Interviewer: What chemical problem does this site pose?

Designer: It is a mixed surface. Lysines and an arginine give it a strong positive character, yet greasy side chains lie among them, and loops expose backbone that can hydrogen-bond. A binder has to satisfy charge, grease and backbone together. The target is a cupin domain-containing protein from unclassified Clostridioides, and the starting binder is a nanobody. Every structure and binding outcome we discuss comes from a prediction model, not from an experiment.

Interviewer: Here are the two chains, each numbered sequentially from its first residue rather than by an antibody scheme.
Target: MVEQIFKLSVPNNERIVKKVISHEDFSYLQIVLNKGDKLAKYLSNANTYITVVRGTLSICLGKQEIHQYNAGILLKIPINTKIDVKNLHDDVLELIVIKVPVS
Starting nanobody: EVQLVESGGGLVQPGGSLRLSCTASGMTIDSYTMGWYRQAPGNQRELAATIHVLDGTNYADSVKGRFTISRDKNTVYLQMNSLKPEDTAVYYCHLDGGRVTGGDSHYWGQGTQVTVSS

In silico complex, binder last:
Amino acid sequence: MVEQIFKLSVPNNERIVKKVISHEDFSYLQIVLNKGDKLAKYLSNANTYITVVRGTLSICLGKQEIHQYNAGILLKIPINTKIDVKNLHDDVLELIVIKVPVS
Amino acid sequence: EVQLVESGGGLVQPGGSLRLSCTASGMTIDSYTMGWYRQAPGNQRELAATIHVLDGTNYADSVKGRFTISRDKNTVYLQMNSLKPEDTAVYYCHLDGGRVTGGDSHYWGQGTQVTVSS
Repeated sequence: MVEQIFKLSVPNNERIVKKVISHEDFSYLQIVLNKGDKLAKYLSNANTYITVVRGTLSICLGKQEIHQYNAGILLKIPINTKIDVKNLHDDVLELIVIKVPVS
Repeated sequence: EVQLVESGGGLVQPGGSLRLSCTASGMTIDSYTMGWYRQAPGNQRELAATIHVLDGTNYADSVKGRFTISRDKNTVYLQMNSLKPEDTAVYYCHLDGGRVTGGDSHYWGQGTQVTVSS
């Protein structure tokens, strides 16, 4: 077959951070956060694309105030941006995160 | 119950190297951010290095270029090269449990002593 197949984890009410593809050209991650989960704050070192698959993303970028994004939204976040990701809602939050190195 | 156990501390001469290890038990840690903090006598505990599961590593300016944090499964490492007397401290492993409410989800090891002296 010419295609290469990768499997996502099925959300099961547990926290998931899965590196589906880890490659020097880009990374593809599946993230599942339950109500009250967050990722540690970090400073992005790559162009970061976040797709909201399920639930509501609560996110602070740089010095901006918190913003909320429902499923179906894709965010592009440039390199050197402080990123603070949370699930403040009852429904499970599922994200696909693609990181594209600048160099 | 979550336990973080540090090892690899000791006495070393200036310019030497040490490798610290932190092994977690009671949880699988690959979905969490971890780090190394240090506390010299008379000082506050300060960040030395972090490893974020999504975005790699970050270092305090005072150790950048000399220290390297890495992770393999349930063990996080701190490679410390070109050690200086000012690196003398108790080094603590830290895990951020990733919860919004309070600091209730931060886990700390008991610490390992690093002493850099002639």
The starting design is the first parent. The first candidate makes the change V100→L in CDR3. What does V100 do, and does leucine alter it?

Designer: The candidate is expected to bind about as well as the parent, so the parent stays. V100 bonds backbone to backbone with target G36 and packs on G36, K38, K86 and L88. Leucine keeps all of that except the L88 contact, while the neighbouring binder residue R99 gains packing on target D37. Both are greasy side chains of similar size, which probably explains the small difference.

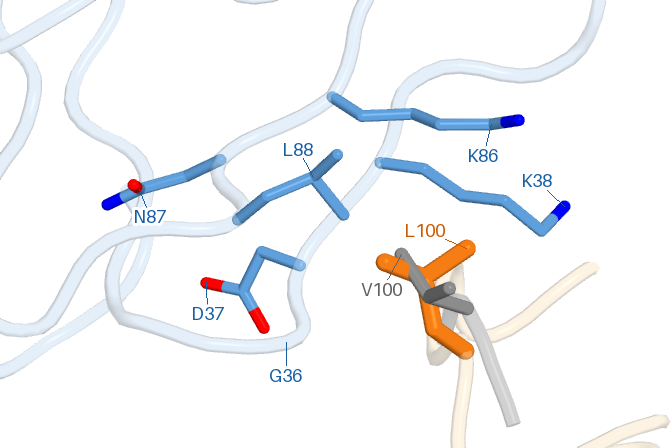
Binder V100→L, with the old side chain in gray, the new one in orange and target residues G36, D37, K38, K86, N87 and L88 in blue. Only one of the repeated predictions is pictured each time, with dashes for its possible hydrogen bonds; the discussion ignores those that don't recur across predictions.

Interviewer: Next is G98→E, also in CDR3. What is there before the change?

Designer: This one is expected to be a stronger binder, and it becomes the parent. G98 offers only a backbone-to-backbone hydrogen bond with target K38. E98 keeps that bond and adds a salt bridge with R15, a side-chain hydrogen bond to the backbone of A40, and packing on R15, K38, L39 and A40. A negative side chain beside a positive patch is the likely reason.

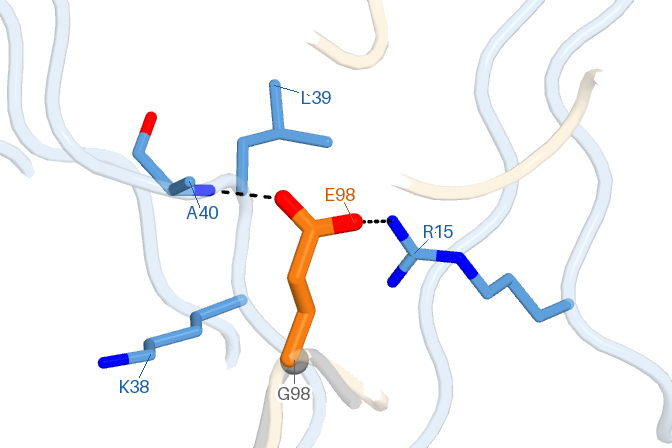
Binder G98→E beside target residues R15, K38, L39 and A40.

Interviewer: With E98 in place, S31→W puts a large aromatic ring in CDR1. How does it fare?

Designer: It is expected to be a far weaker binder, so the parent stays. S31 is small, and its backbone hydrogen-bonds to target R15. With tryptophan the model settles on no reliable pose, so there are no new contacts to read. The ring may simply be too bulky for this spot.

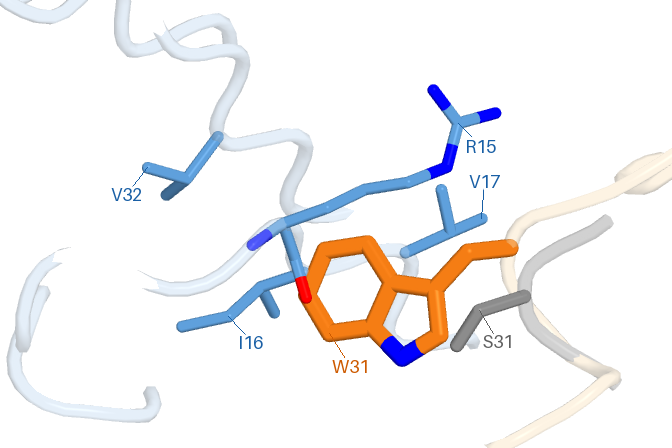
Binder S31→W, the variant laid onto the parent's pose, near target residues R15, I16, V17 and V32.

Interviewer: D55→N, in CDR2, removes a charge but barely changes the size. What does D55 hold?

Designer: In this parent, D55 forms a salt bridge with target K19. The asparagine candidate is expected to be a weaker binder and is not carried forward. N55 does find new partners: it packs on Y42 and N45, its side chain hydrogen-bonds to the backbone of L43 and N45, and its own backbone bonds to N45. Those gains apparently don't repay the lost charge pair, though nearby contacts shift too.

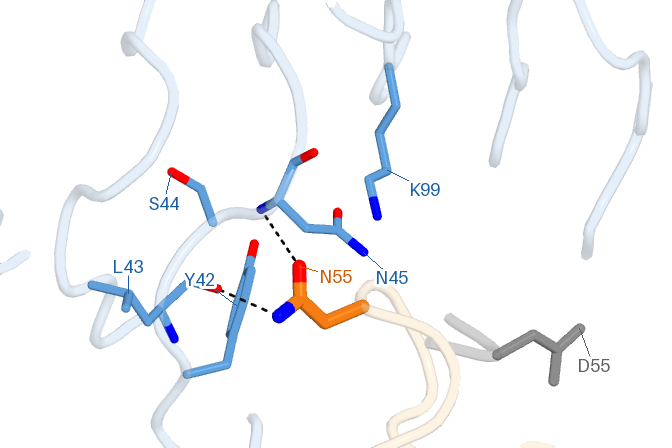
Binder D55→N, with the old binder laid onto the new pose, near target residues Y42, L43, S44, N45 and K99.

Interviewer: Back to CDR3 with V100→A, a trimmed version of the same greasy side chain.

Designer: The prediction is a weaker binder, and the parent is kept. A100 retains the backbone bond with target G36 and still packs on K38 and K86, but contact with G36 and L88 side by side is gone from its packing. Less greasy surface is the probable cause.

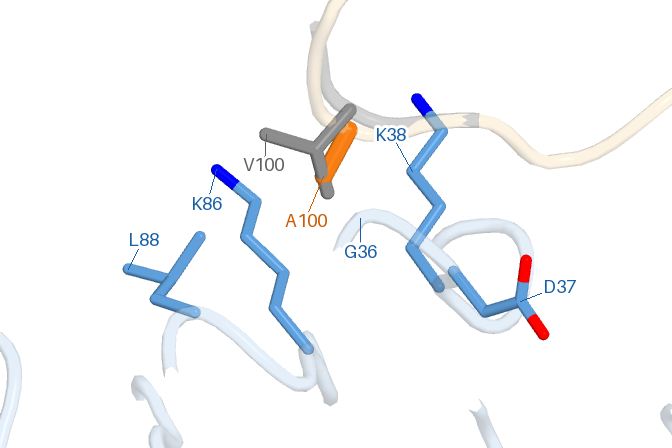
Binder V100→A near target residues G36, D37, K38, K86 and L88.

Interviewer: T33→L in CDR1 swaps a small, partly polar side chain for a larger greasy one. T33 sits against target A40, doesn't it?

Designer: It does, and L33 still packs there, yet this candidate is expected to be a weaker binder. The parent remains. The differences lie elsewhere: binder D30 loses its backbone bond to target K19, and E98 stops packing on R15 while gaining a salt bridge with K38. S31 also picks up contacts with R15. These mixed shifts don't clearly explain the result.

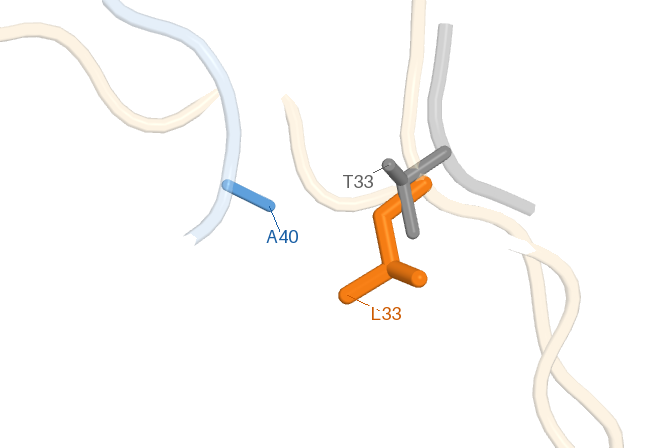
Binder T33→L near target residue A40.

Interviewer: G56→Q gives CDR2 a long polar side chain where there was none. Does G56 touch the target at all?

Designer: Not steadily. With glutamine the candidate is expected to be a stronger binder, so it becomes the new parent, carrying both E98 and Q56. The Q56 side chain hydrogen-bonds to the backbone of target L43 and N45 and packs on S44 and N45. A polar chain long enough to meet exposed backbone seems to suit this edge.

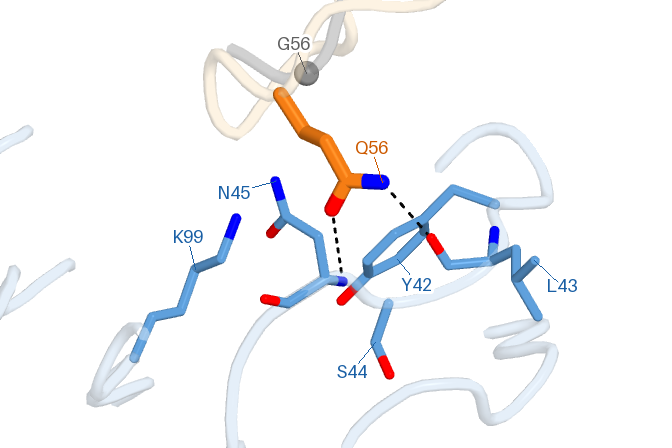
Binder G56→Q near target residues Y42, L43, S44, N45 and K99.

Interviewer: Now L54→P, still in CDR2. What does the leucine contribute?

Designer: L54 packs on target I31, L39 and Y42, a greasy part of the site. The proline candidate is expected to be a far weaker binder, and the parent stays. No dependable pose emerges, so its contacts can't be compared. Proline is smaller and stiffens the backbone, either of which could hurt here.

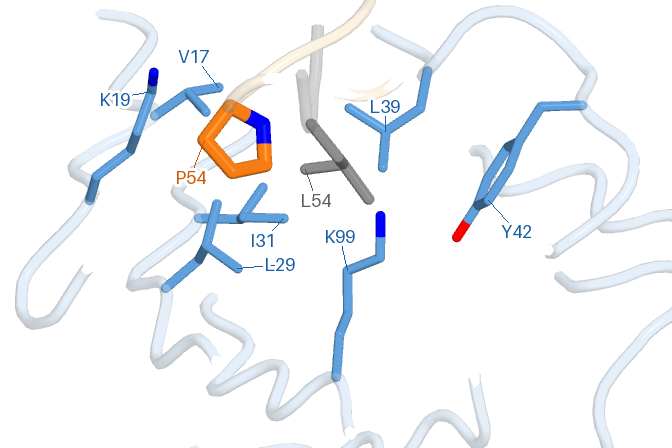
Binder L54→P, the variant laid onto the parent's pose, near target residues V17, K19, L29, I31, L39, Y42 and K99.

Interviewer: V100→G strips that CDR3 position of its side chain entirely. Is the backbone bond enough?

Designer: Apparently not: this is expected to be a weaker binder, and the parent stands. G100 keeps the backbone bond with target G36 but loses the packing on G36, K86 and L88. Neighbouring R99 also loses its side-chain bond to the backbone of K35 and its packing on G36. The missing greasy side chain likely matters, perhaps by steadying its neighbour as well.

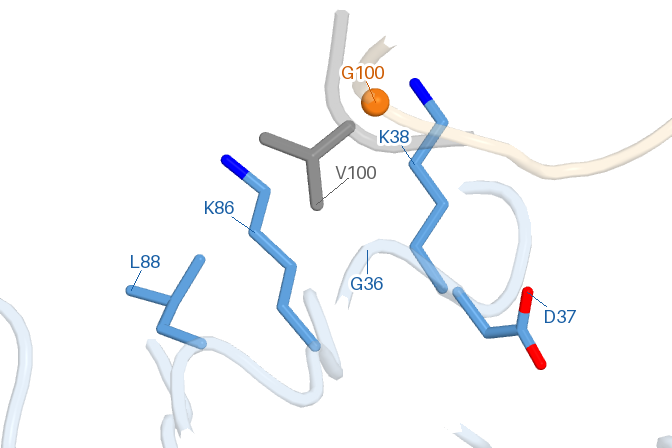
Binder V100→G near target residues G36, D37, K38, K86 and L88.

Interviewer: Y32→D in CDR1 trades an aromatic ring for a negative charge, next to target R15. What happens?

Designer: It is expected to be a far weaker binder, so the parent is unchanged. Y32 packs on R15. One might hope that aspartate would pair with that arginine, but the model gives no trustworthy pose. Loss of the broad aromatic surface is a plausible reason, and a nearby opposite charge evidently doesn't make up for it.

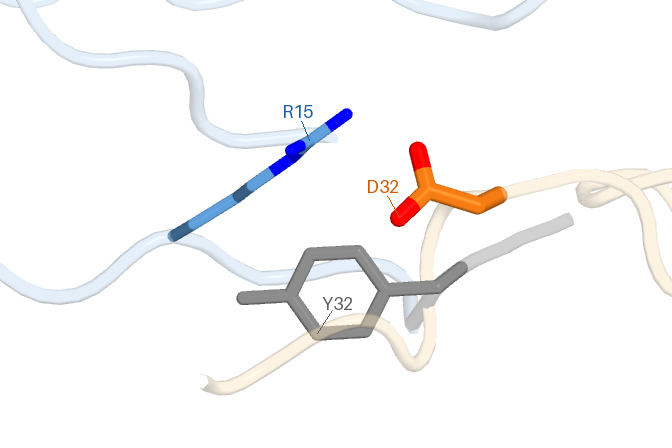
Binder Y32→D near target residue R15.

Interviewer: Q56→T tests the newer CDR2 residue with a shorter polar side chain. Can threonine do the same job?

Designer: It is predicted to be a weaker binder, and Q56 stays in the parent. The glutamine's hydrogen bonds to the backbone of target L43 and N45 disappear, along with its packing on S44 and N45. T56 makes only marginal contact with Y42, L43, N45 and K99. It is probably too short.

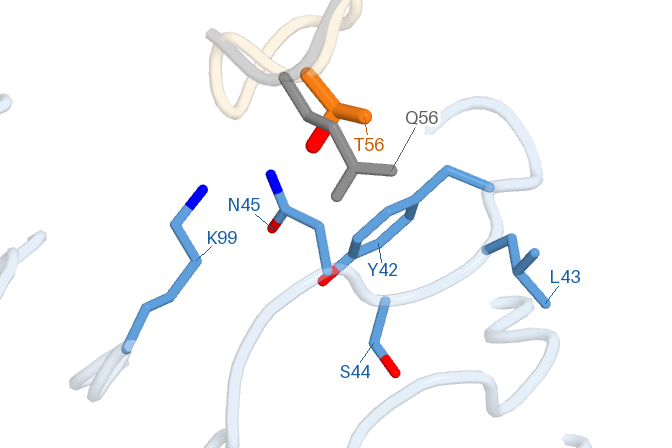
Binder Q56→T near target residues Y42, L43, S44, N45 and K99.

Interviewer: R99→Q in CDR3 keeps a long polar side chain but drops its positive charge. What is R99 paired with?

Designer: With target D37, through a salt bridge; it also bonds to the backbone of K35 and packs on G36. The glutamine candidate is expected to be a far weaker binder and is set aside. Q99 turns to R15, L39 and A40 instead, and E98 loses both its salt bridge with R15 and its backbone bond with K38. Losing the charge pair with D37 probably unsettles this part of the loop.

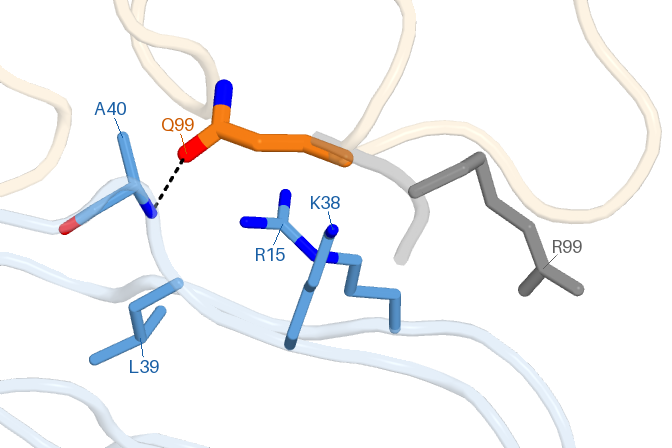
Binder R99→Q, with the old binder laid onto the new pose, near target residues R15, K38, L39 and A40.

Interviewer: S31→L returns to CDR1 with a greasy side chain smaller than tryptophan. Does the site accept it?

Designer: It is expected to be a far weaker binder, so S31 remains. This time there is a pose, but a rearranged one. L31 packs on target R15, L33 and D37 and makes a backbone-to-backbone bond with A40. Meanwhile Y32 no longer packs on R15, T33 leaves A40, and H52 loses its bond to the A40 backbone. Extra bulk seems to displace the neighbours.

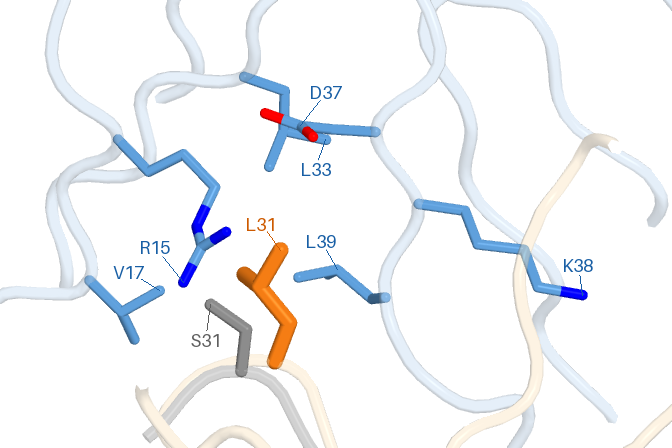
Binder S31→L, with the old binder laid onto the new pose, near target residues R15, V17, L33, D37, K38 and L39.

Interviewer: D96→Y sits at the start of CDR3, replacing a small acid with a large aromatic. Is D96 part of the interface?

Designer: Only at its margin, with a faint contact to target A40. Even so, the tyrosine candidate is expected to be a far weaker binder, and the parent holds. The model finds no stable pose, and such a slight contact can't explain so large a loss. Added size or the lost charge may disturb the loop, but that is a guess.

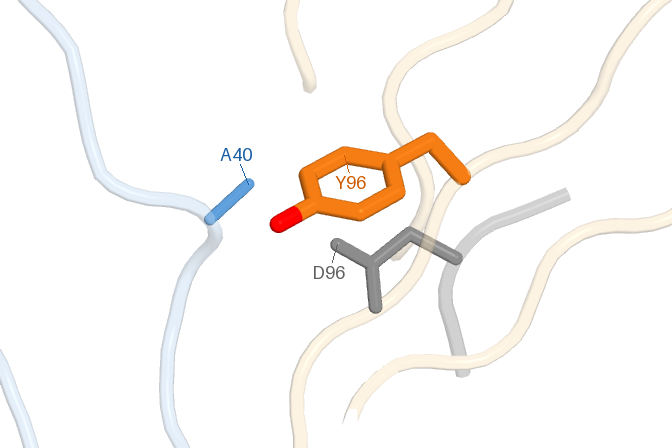
Binder D96→Y near target residue A40.

Interviewer: E98→W probes the earlier CDR3 change. Could a large aromatic take the glutamate's place?

Designer: The model expects a far weaker binder, so E98 stays. W98 keeps only the backbone-to-backbone bond with target K38. The salt bridge with R15, the side-chain bond to the A40 backbone and the packing on R15, K38, L39 and A40 all go. A bulky, uncharged ring can't replace the acid's charge pairing.

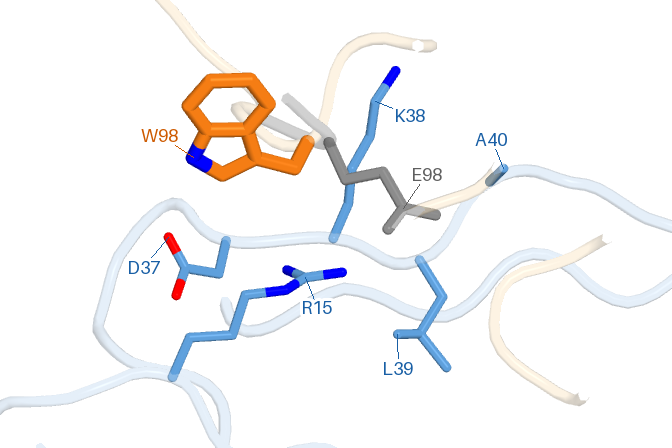
Binder E98→W near target residues R15, D37, K38, L39 and A40.

Interviewer: V53→F enlarges a greasy CDR2 residue. V53 packs on target V17 and L39, so does a bigger side chain gain more?

Designer: It gains contacts, yet it is expected to be a far weaker binder, and the parent is kept. F53 adds packing on A40 and Y42 and a backbone bond to K19. In exchange, T33 loses its packing on A40, and Q56 loses its bond to the N45 backbone and its packing on N45. The larger ring perhaps crowds its neighbours out of place.

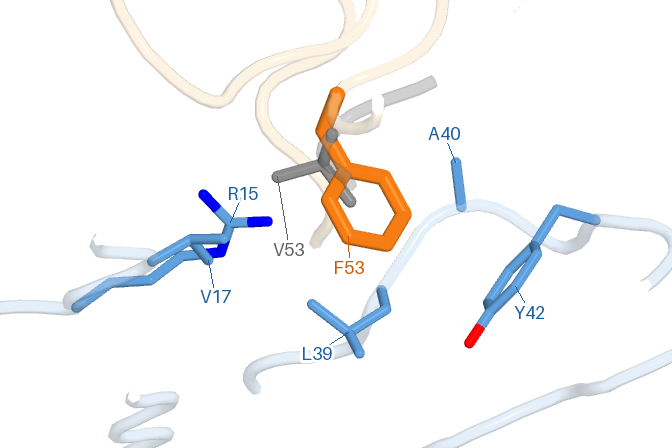
Binder V53→F near target residues R15, V17, L39, A40 and Y42.

Interviewer: E98→G restores the original glycine, now alongside Q56. Does the glutamate still matter?

Designer: Yes, the glycine candidate is expected to be a weaker binder, and E98 is retained. Only the backbone bond with target K38 survives; every side-chain contact with R15, K38, L39 and A40 is lost. That mirrors the earlier gain from glutamate.

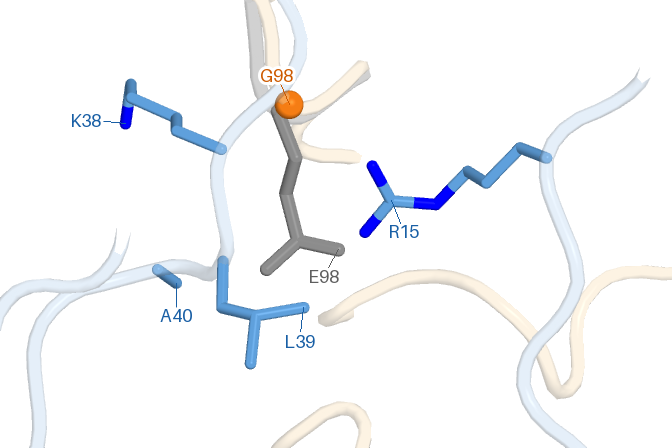
Binder E98→G near target residues R15, K38, L39 and A40.

Interviewer: E98→N keeps a polar side chain there, though a shorter one without charge. Is polarity sufficient?

Designer: It doesn't appear so: this is expected to be a far weaker binder, leaving the parent as it was. N98 hydrogen-bonds to target R15, packs on R15 and K38, and keeps the backbone bond with K38. It loses the salt bridge and the contacts with L39 and A40, and T33 also leaves A40. The missing charge fits a loss, but the contacts don't show why asparagine fares worse than glycine.

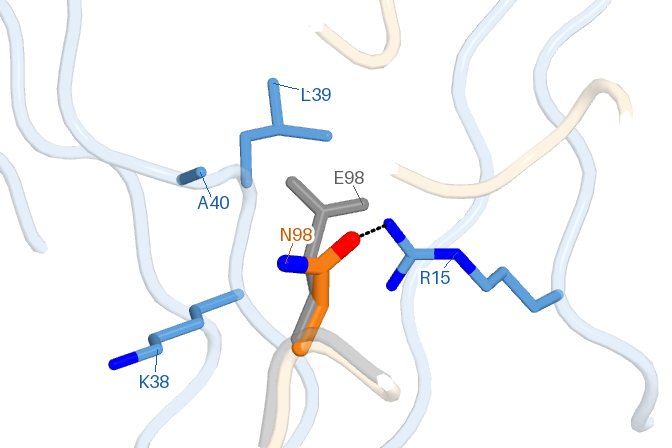
Binder E98→N near target residues R15, K38, L39 and A40.

Interviewer: And L54→K puts a positive charge where CDR2 has its leucine. What does the model make of that?

Designer: A far weaker binder is expected, and the parent keeps L54. There is no reliable pose to compare with the leucine's packing on target I31, L39 and Y42. A charged chain suits a greasy patch poorly, and target lysines K19 and K99 nearby would tend to repel it.

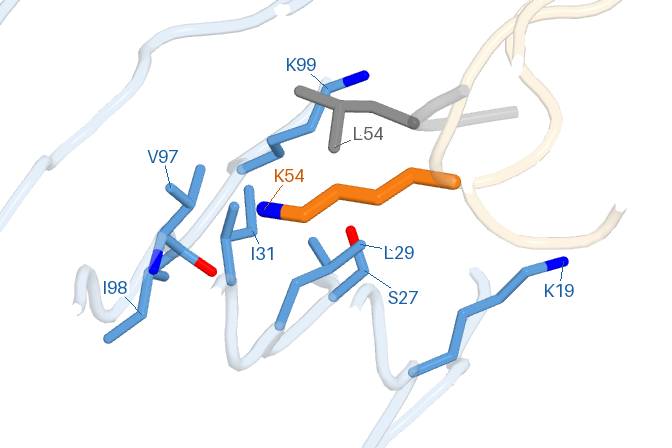
Binder L54→K, the variant laid onto the parent's pose, near target residues K19, S27, L29, I31, V97, I98 and K99.

Interviewer: Which design stands as the overall best?

Designer: The parent carrying G98→E and G56→Q. It is expected to be a far stronger binder than the starting nanobody, though the model is only moderately confident in its interface, and whether it really binds is unknown.
Best design: EVQLVESGGGLVQPGGSLRLSCTASGMTIDSYTMGWYRQAPGNQRELAATIHVLDQTNYADSVKGRFTISRDKNTVYLQMNSLKPEDTAVYYCHLDGERVTGGDSHYWGQGTQVTVSS

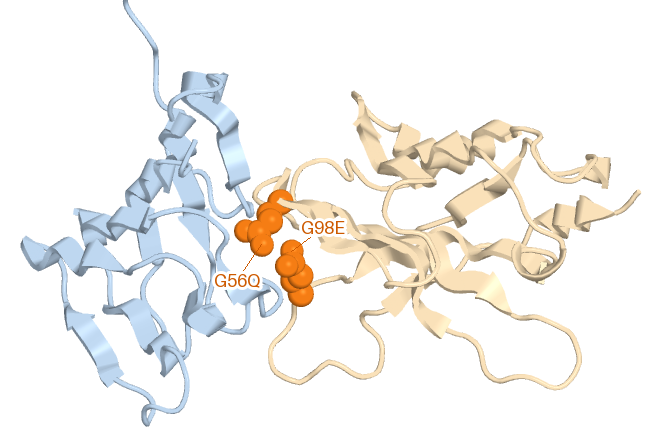
The whole complex, with the target in pale blue, the binder in pale orange and the side chains that differ from the start, E98 and Q56, as orange spheres.

Interviewer: So what does this target want from a binder?

Designer: The predictions favor matching each part of the surface with its own chemistry. In CDR3, position 98 favors a glutamate facing target R15; glycine, asparagine and tryptophan all do worse. Position 99 favors a positive chain for D37, judging from one substitution. Position 100 favors a mid-sized greasy chain: valine and leucine are about equal, while alanine and glycine fall short.

In CDR2, position 54 favors leucine against I31, L39 and Y42, and position 53 favors valine over the larger phenylalanine. Position 55 favors an acid near the lysines, though only asparagine was tried instead. Position 56 favors a glutamine that reaches the backbone of L43 and N45, since glycine and threonine are both weaker in the model.

In CDR1, position 31 favors a small serine, and position 32 favors tyrosine over aspartate on R15. Threonine at 33 and aspartate at 96 are also preferred to the single replacements tried, for reasons the contacts leave unclear.

What to avoid, then, is bulk at 31 and 53, a positive charge or proline at 54, and giving up the charged partners of R15 and D37. New contacts alone are a poor guide: several candidates gain some and are still predicted to bind less well, often when neighbouring contacts are lost.